Mutating a minibinder against TsaE

The target is the tRNA threonylcarbamoyladenosine biosynthesis protein TsaE from the Patescibacteria group.

Target sequence: MPIYQSSSSAATKRFAKELAKKIIRNETAKKAVIVALVGELGAGKTTFAQGFASGLGIKSATSPTFILMRSTKLKGRRFKNFIHIDAYRAEAADFLKLGFKEITSDPNNIILVEWADRIKKLIPKSAIWLKLGHGKKQNERTIILPSLIRTNGRTVKYL

Starting binder: QELTPEERREIRRAFRRAFRRYQREARRRGSGPRTSEGAAKNIFYYGLMKAAAEAKSLEELQALLRQAQRQMPSYFPPDSPMGKVVRAYLRR

A model of the two together, with the target as the first chain:
């Protein structure tokens, strides 16, 4: 699987911003899109989320953190809602009971899940899984991603 | 100053009661977890309820509640169960 080497938080944000733009530009099937982030604490998941949200036209830099989830309305044609989830404190059984399946089934939703492995059994198989890690230097990060991204019936070459 | 165990239990019960009332009212309106928006509210309020129960001080609780209002302003109408409990603790 290809690896993107990020030299800084700014580079991580730019990568995430461009990924969000590519998803919006290329998604045609009427299904939710889920981007699932995994990685250690400090591996850049929140920085990635900030860049991703900016690619959707969102000015806010705030991760949901303790509150588990944030929903932001979008003005675009394809997606009406950005759903940002931090699953660090999540219990999969509770999310299921609370209606998580309705969120992942709604074609109006583009969804970003931090700590997605915590609720992995709830994440649809169509999700785009990204693994973030530390690089050699303090500010360096790695992003492991699929070379082709499938978004609801379309395959898009990202790298 | 830390909250006592009794104060933390009181906070937990207050937020749980507000969440249960919200869920009952949402079911009457047909907007419960069977819709994407109802599910989003459920998960948001559940996360807030858990975090409020873990606050160690009134100041920490109030900071959390102000953050929740900033993140989702439309989720806290003054007459709603969640709006009422949040405002009650912000006034202390």
């Amino acid at each position: 699987m290809p690896i993107y080497q990020s030299s800084s938080s700014a580079a991580t944000k730019r990568f995430a911003k461009e990924l969000a733009k590519k998803i919006i530009r290329n998604e045609t099937a009427k299904k939710a899109v889920i981007v699932a982030l995994v990685g250690e604490l400090g591996a850049g998941k929140t920085t990635f989320a900030q860049g991703f949200a900016s690619g959707l036209g969102i000015k806010s830099a705030t991760s949901p953190t303790f509150i588990l989830m944030r929903s932001t309305k979008l003005k675009g044609r394809r997606f009406k809602n950005f759903i940002h989830i931090d699953a660090y404190r999540a219990e999969a059984a509770d999310f299921l009971k609370l209606g998580f399946k309705e969120i992942t089934s709604d074609p109006n939703n583009i969804i970003l899940v931090e700590w997605a492995d915590r609720i992995k059994k709830l994440i649809p198989k169509s999700a785009i899984w990204l693994k973030l890690g530390h690089g050699k230097k303090q500010n360096e990060r790695t992003i492991i991603l699929p070379s082709l991204i499938r978004t609801n019936g379309r395959t898009v070459k990202y790298l | 100053q830390e909250l006592t165990p009794e104060e933390r239990r009181e906070i937990r019960r207050a937020f749980r009661r507000a969440f249960r009332r919200y869920q009952r009212e949402a079911r009457r309106r047909g907007s419960g977890p069977r819709t994407s928006e109802g599910a989003a509210k459920n998960i948001f309020y559940y996360g807030l309820m858990k975090a409020a129960a873990e606050a160690k001080s009134l100041e920490e609780l109030q900071a959390l509640l102000r953050q929740a209002q900033r993140q989702m302003p439309s989720y806290f109408p003054p007459d709603s169960p969640m709006g009422k409990v949040v405002r009650a603790y912000l006034r202390r």

However plausible they seem, all structures and binding effects here are computed, not measured.

1. Is the E54K, Q71E, M72L variant worth synthesizing for tighter binding? Result: No, it is predicted to bind worse than the starting design. The binder's Glu54 forms a salt bridge with target Arg89, whereas Lys54 brings a positive charge there, a plausible source of repulsion. Binder Glu71 trades a hydrogen bond to the target's Ser63 backbone for a salt bridge with Arg70. Binder Leu72 only grazes target Ser71, where methionine rests against both Arg70 and Ser71.

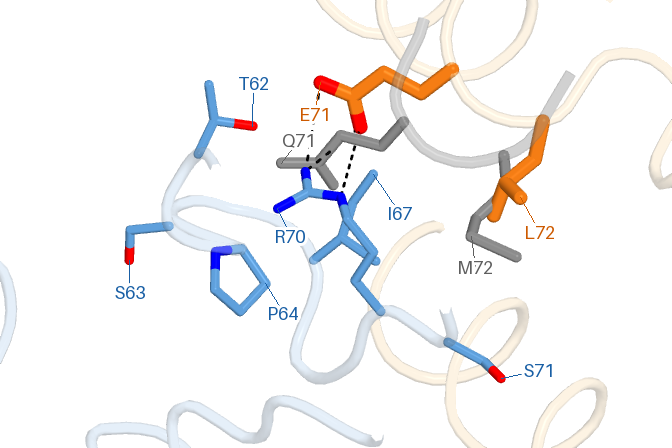
Q71E and M72L near target Ser63, Arg70 and Ser71, with old side chains gray, new ones orange and target residues blue. The close-ups each come from a single predicted structure, whose polar contacts are dashed; the text follows the consensus of the predictions, so the two can differ.

2. Suppose P33S, Q67R and Q71E were present. Would this be a poorer binder? Result: No, it is predicted to be about as good as the start. Binder Glu71 again pairs with target Arg70. Binder Arg67 leaves target Ile67 and hydrogen-bonds to the Ser63 backbone, but brings its positive charge near Arg70, so gains and losses may cancel. The binder's loop position 33 remains peripheral.

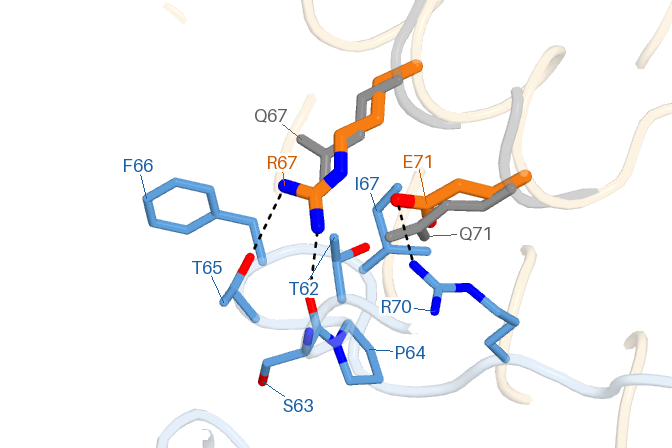
Q67R and Q71E beside target Ser63, Ile67 and Arg70.

3. If we make S36N, F44W and Q71M, do we lose affinity? Result: Yes, predicted affinity falls below the start's. Ser36, in the binder's second helix, hydrogen-bonds to target Asp106 and Asn109, while asparagine keeps only the Asn109 bond. Binder Trp44 reaches target Phe66 as well as Ile67, and binder Met71 gives up the Ser63 bond to lie against target Pro64 and Ile67. The new nonpolar contacts apparently fail to offset the losses.

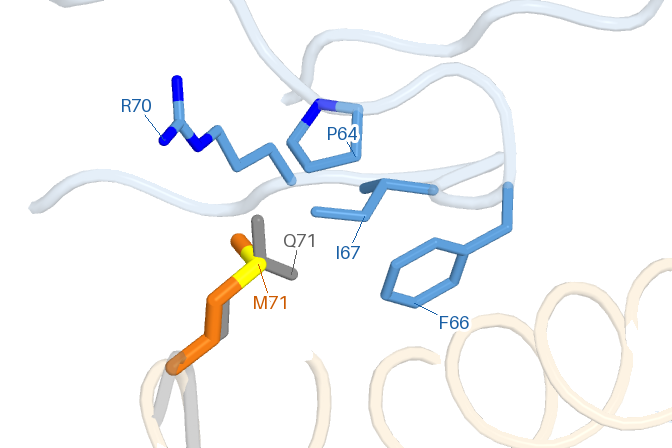
Q71M near target Pro64, Ile67 and Arg70, with the old binder laid onto the new pose.

4. How does predicted affinity change with I43P, Y46L and Q67N? Result: It falls far below the start's, and the binder cannot be placed reliably. In the starting design, binder Ile43 nestles among target Met69, Phe95, Leu98 and Phe100, binder Tyr46 hydrogen-bonds to target Asp94, and binder Gln67 touches target Ile67. Proline probably disrupts the second helix at its hydrophobic anchor, and leucine lacks tyrosine's hydroxyl.

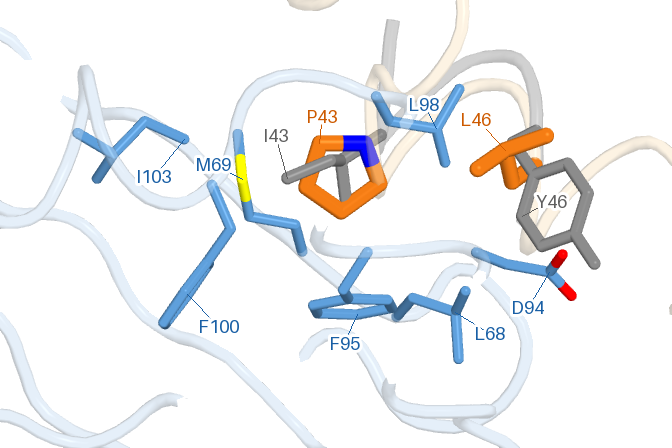
I43P and Y46L near target Met69, Asp94, Phe95 and Leu98, with the variant laid onto the earlier design's pose.

5. Is the S36P, F44L, L64F variant worth making for tighter binding? Result: No, it is predicted to bind far worse than the start. Binder Pro36 still touches target Asp106 but has no hydroxyl to bond with it or Asn109. Binder Leu44 largely loses phenylalanine's hold on target Ile67, and binder Asn42 loses its bond to the target's Leu98 backbone. Binder Phe64 adds contact with target Phe66, seemingly too little to compensate.

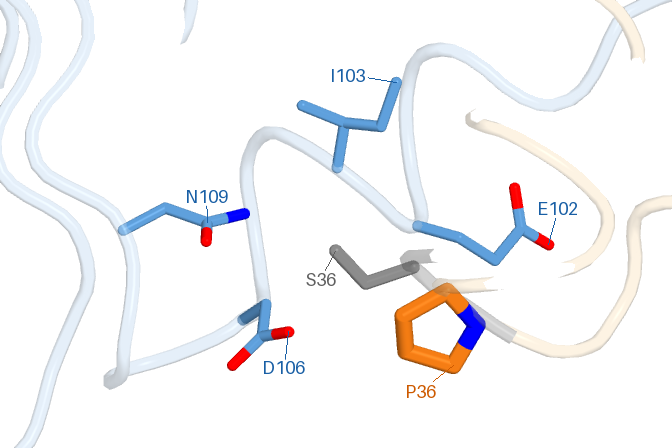
S36P beside target Asp106 and Asn109.

6. Suppose the binder carried A39I, A51Y and L64M. Would it bind more poorly? Result: No, it is expected to match the start. Binder Ile39 keeps alanine's contacts with target Gly99 and Ile103 and adds Glu102. Binder Tyr51 turns from target Phe66 to Arg89, while binder Met64 moves from target Ile67 to Phe66. Salt bridges form from binder Glu37 and Lys50 to target Lys73 and Asp94, respectively, but binder Asn42 loses its backbone bond, suggesting an even trade.

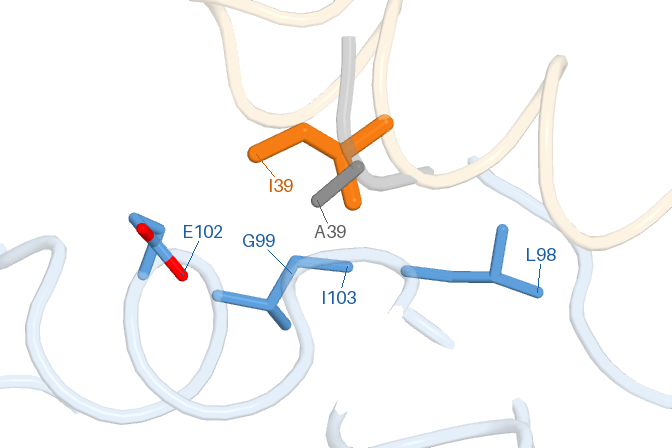
A39I beside target Gly99, Glu102 and Ile103.

7. Do we lose affinity with F19M, F44E and G47S? Result: Yes, predicted affinity drops sharply from the start's. Binder Met19, in the first helix, loses phenylalanine's contact with target Leu98. Binder Glu44 replaces a ring against target Ile67 with a charge that probably suits this nonpolar surface poorly. Binder Ser47 reaches the target more fully than glycine and bonds to the Leu68 backbone, yet binder Ala40 slips off target Met69.

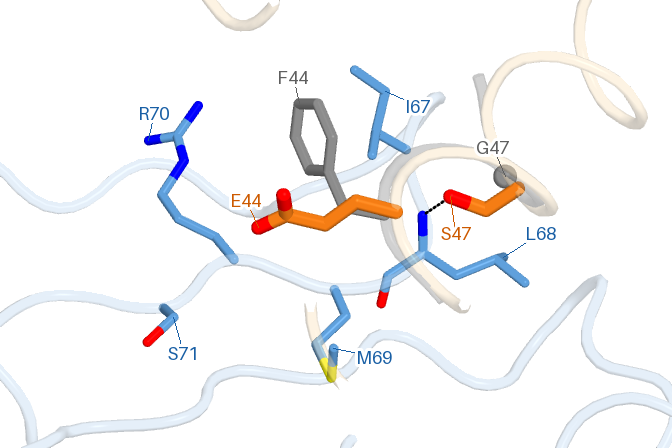
G47S and F44E along target Ile67, Leu68 and Met69.

8. Describe the change in predicted affinity from P33R, E54L and Q71N. Result: Predicted affinity rises, making this the best design so far, and all three mutations carry forward. Binder Arg33 has no lasting target contact, and binder Leu54 gives up the salt bridge with target Arg89. Binder Asn71 stays against target Arg70 but loses the Ser63 bond. These contacts do not explain the gain, though they suggest that neither polar link is essential.

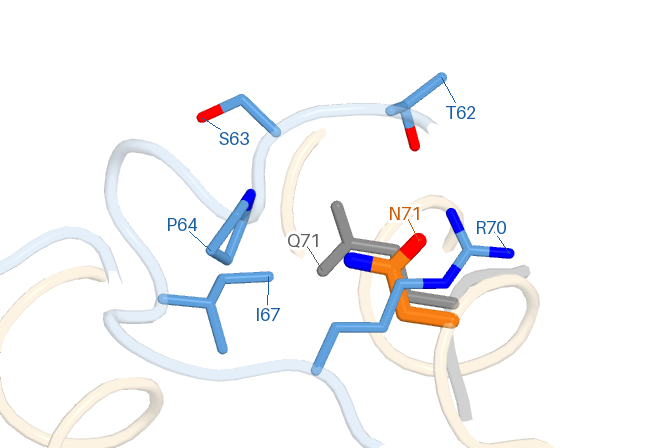
Q71N near target Ser63 and Arg70.

9. Is adding A40P, N42D and M72F worthwhile for tighter binding? Result: No, the variant is predicted to bind far worse than variant 8, with no dependable bound structure. Before the change, binder Ala40 touches target Met69, binder Asn42 bonds to the target's Leu98 backbone, and binder Met72 lies along target Arg70 and Ser71. Proline may again distort the second helix, and aspartate lacks asparagine's hydrogen-bond donor.

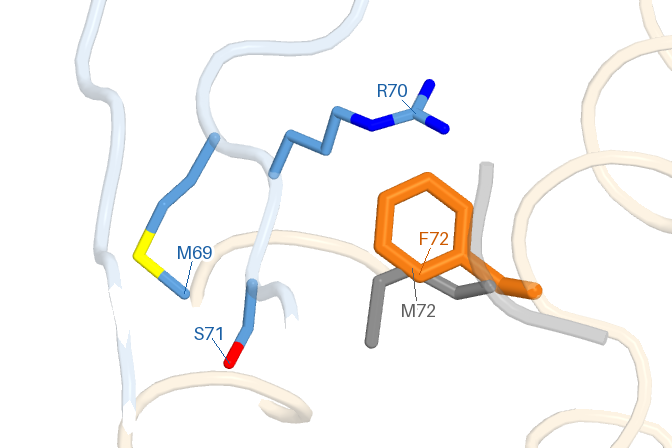
M72F near target Met69, Arg70 and Ser71.

10. Suppose Q23N, N42V and F44L were added. Would the binder become poorer? Result: Yes, it is predicted to be much poorer than variant 8. Binder Val42 still touches target Leu98, but its side chain cannot hydrogen-bond. Binder Leu44 reaches target Ile67 alone, where phenylalanine now also covers Met69. Binder Asn23 loses only a faint contact with Leu98, so the other mutations are likelier causes.

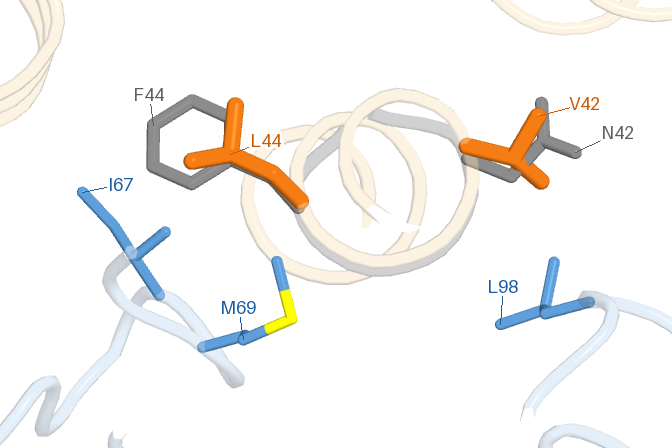
F44L and N42V beside target Ile67, Met69 and Leu98.

11. If we make K50S, A51T and A68G, is affinity lost? Result: No, predicted affinity stays near that of variant 8, which remains the best design so far. Binder Ser50 gives up only marginal contacts with target Arg89 and Glu91. Binder Thr51 keeps alanine's contact with target Phe66 and adds a bond to its backbone. Binder Gly68, like alanine, merely brushes target Ile67. This edge of the interface appears tolerant.

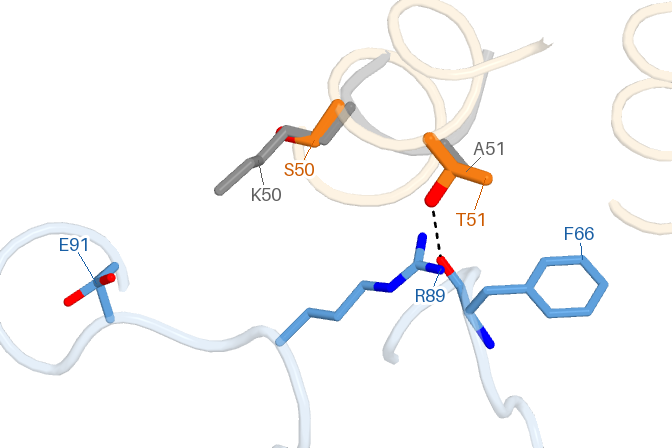
A51T and K50S near target Phe66, Arg89 and Glu91.

12. What happens to predicted affinity with S36Q, Q67M and Y75G? Result: It falls far below that of variant 8. Binder Gln36 touches target Asp106 but makes neither of serine's hydrogen bonds, perhaps because it is too long. Binder Met67 loses glutamine's contact with target Ile67, and binder Gly75 loses a slight one with target Ser71. Binder Asn71 gains a bond to target Arg70, but binder Phe44, Leu64 and Met72 all shed contacts.

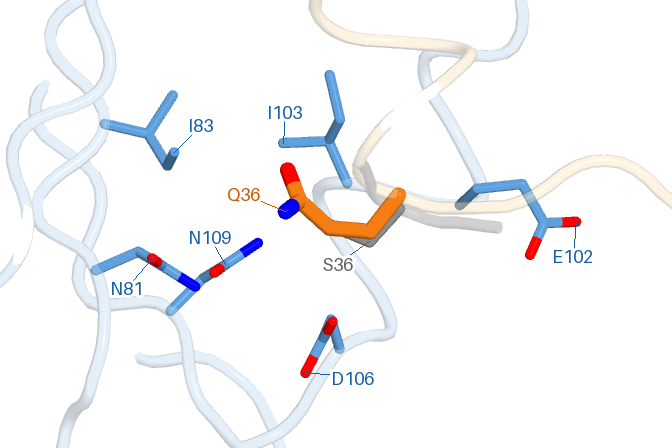
S36Q beside target Asp106 and Asn109.

13. Is the F19Y, N42S, F44Y variant worth synthesizing for tighter binding? Result: No, it is predicted to bind worse than variant 8. Binder Ser42, probably too short, loses asparagine's bond to the target's Leu98 backbone. Binder Tyr44 keeps contact with target Ile67 but not Met69, so even an added hydroxyl may be unwelcome. Binder position 19 only skims target Leu98 with either ring.

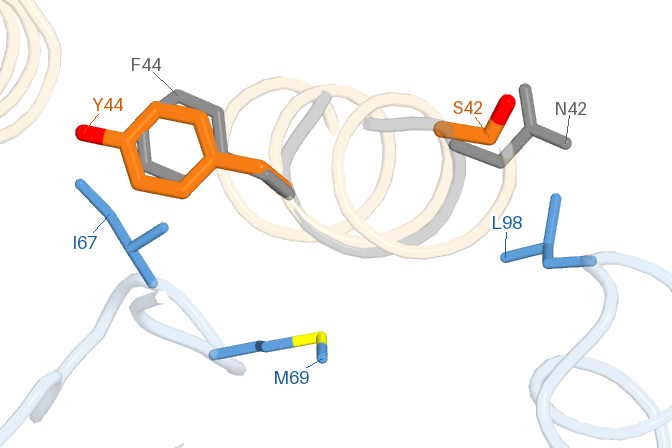
F44Y and N42S beside target Ile67, Met69 and Leu98.

14. Suppose L48Y, A51F and M72A were present. Would binding suffer? Result: Yes, it is predicted to be poorer than in variant 8. Binder Tyr48 closes in on target Ile67, and binder Phe51 extends beyond target Phe66 to Leu68 and Arg89. However, binder Phe44 loses Ile67, possibly crowded out by the new rings. Binder Ala72 is too small to keep methionine's contacts, and binder Asn71 also leaves target Arg70.

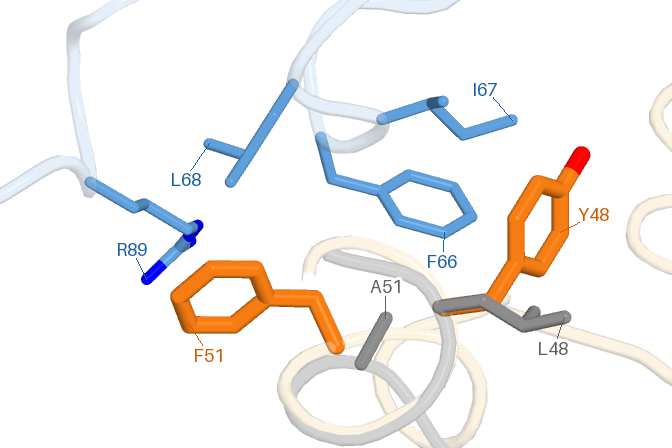
A51F and L48Y beside target Phe66, Ile67, Leu68 and Arg89.

15. If we make A40Q, L48V and L64F, do we lose affinity? Result: No, we are predicted to gain it over variant 8, and all three mutations join the best design so far. Where binder Ala40 touches only target Met69, glutamine also reaches Ile83 and Ile103 and hydrogen-bonds to Ser71, plausibly filling unused space. Binder Phe64 shifts from target Ile67 to Phe66, binder Val48 stays marginal, and binder Tyr46 gains target Phe95. No mutation is tested alone, so the credit is shared.

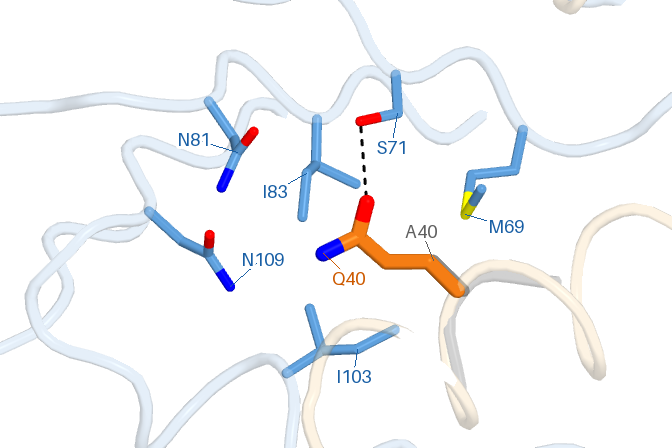
A40Q among target Met69, Ser71, Ile83 and Ile103.

16. Describe the change in predicted affinity from S36Y, N42F and Q67H. Result: Predicted affinity falls steeply from that of variant 15. Binder Tyr36 leaves target Asp106 and Asn109 for the Ser71 backbone and Lys73. Binder Phe42 touches target Leu98 without asparagine's hydrogen bond, and binder His67 settles against target Phe66. The whole binder shifts, with its Phe19, Arg34 and Ala39 losing contacts, probably because the large rings do not fit the earlier arrangement.

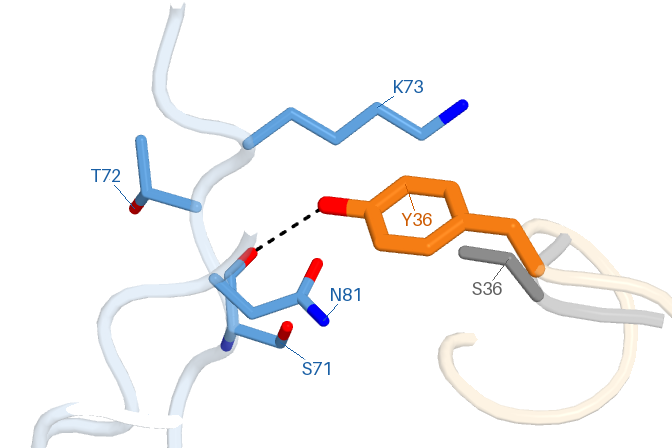
S36Y near target Ser71 and Lys73, with the old binder laid onto the new pose.

The best design overall is variant 15, which carries P33R, A40Q, L48V, E54L, L64F and Q71N. It has a confidently modelled interface and is predicted to bind better than the start.

Final binder: QELTPEERREIRRAFRRAFRRYQREARRRGSGRRTSEGAQKNIFYYGVMKAAALAKSLEELQAFLRQAQRNMPSYFPPDSPMGKVVRAYLRR

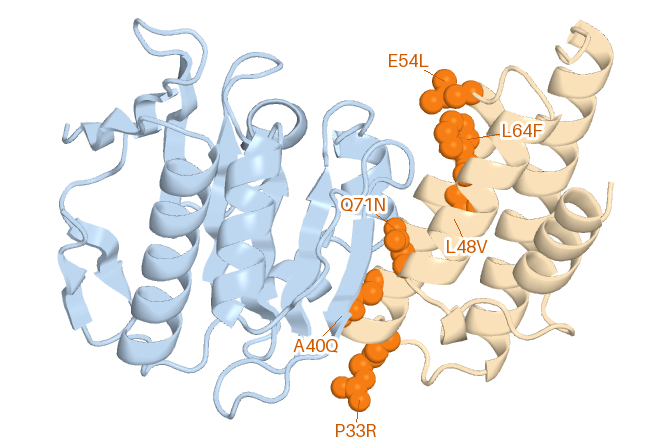
The final complex, with the target pale blue, the binder pale orange and side chains that differ from the start as orange spheres.

What does this target want from a binder? The predictions favor an intact second helix that lays nonpolar side chains on the target's hydrophobic surface: binder Ile43 among Met69, Phe95, Leu98 and Phe100, and binder Phe44 across Ile67 and Met69. Around these they favor polar groups of the appropriate length. Binder Ser36 bonds to target Asp106 and Asn109, binder Gln40 to target Ser71, binder Asn42 to the target's Leu98 backbone, and binder Tyr46 to target Asp94. At the edges, they favor keeping binder Met72 along target Arg70 and Ser71, and accommodate binder Phe64 against target Phe66.

Because mutations always come in groups, each preference is an inference. Still, every variant that replaces binder Ser36, Asn42, Phe44 or Met72 is predicted to bind worse. The predictions also argue against proline in the second helix and a positive charge facing target Arg89, and they do not reliably reward extra bulk or salt bridges.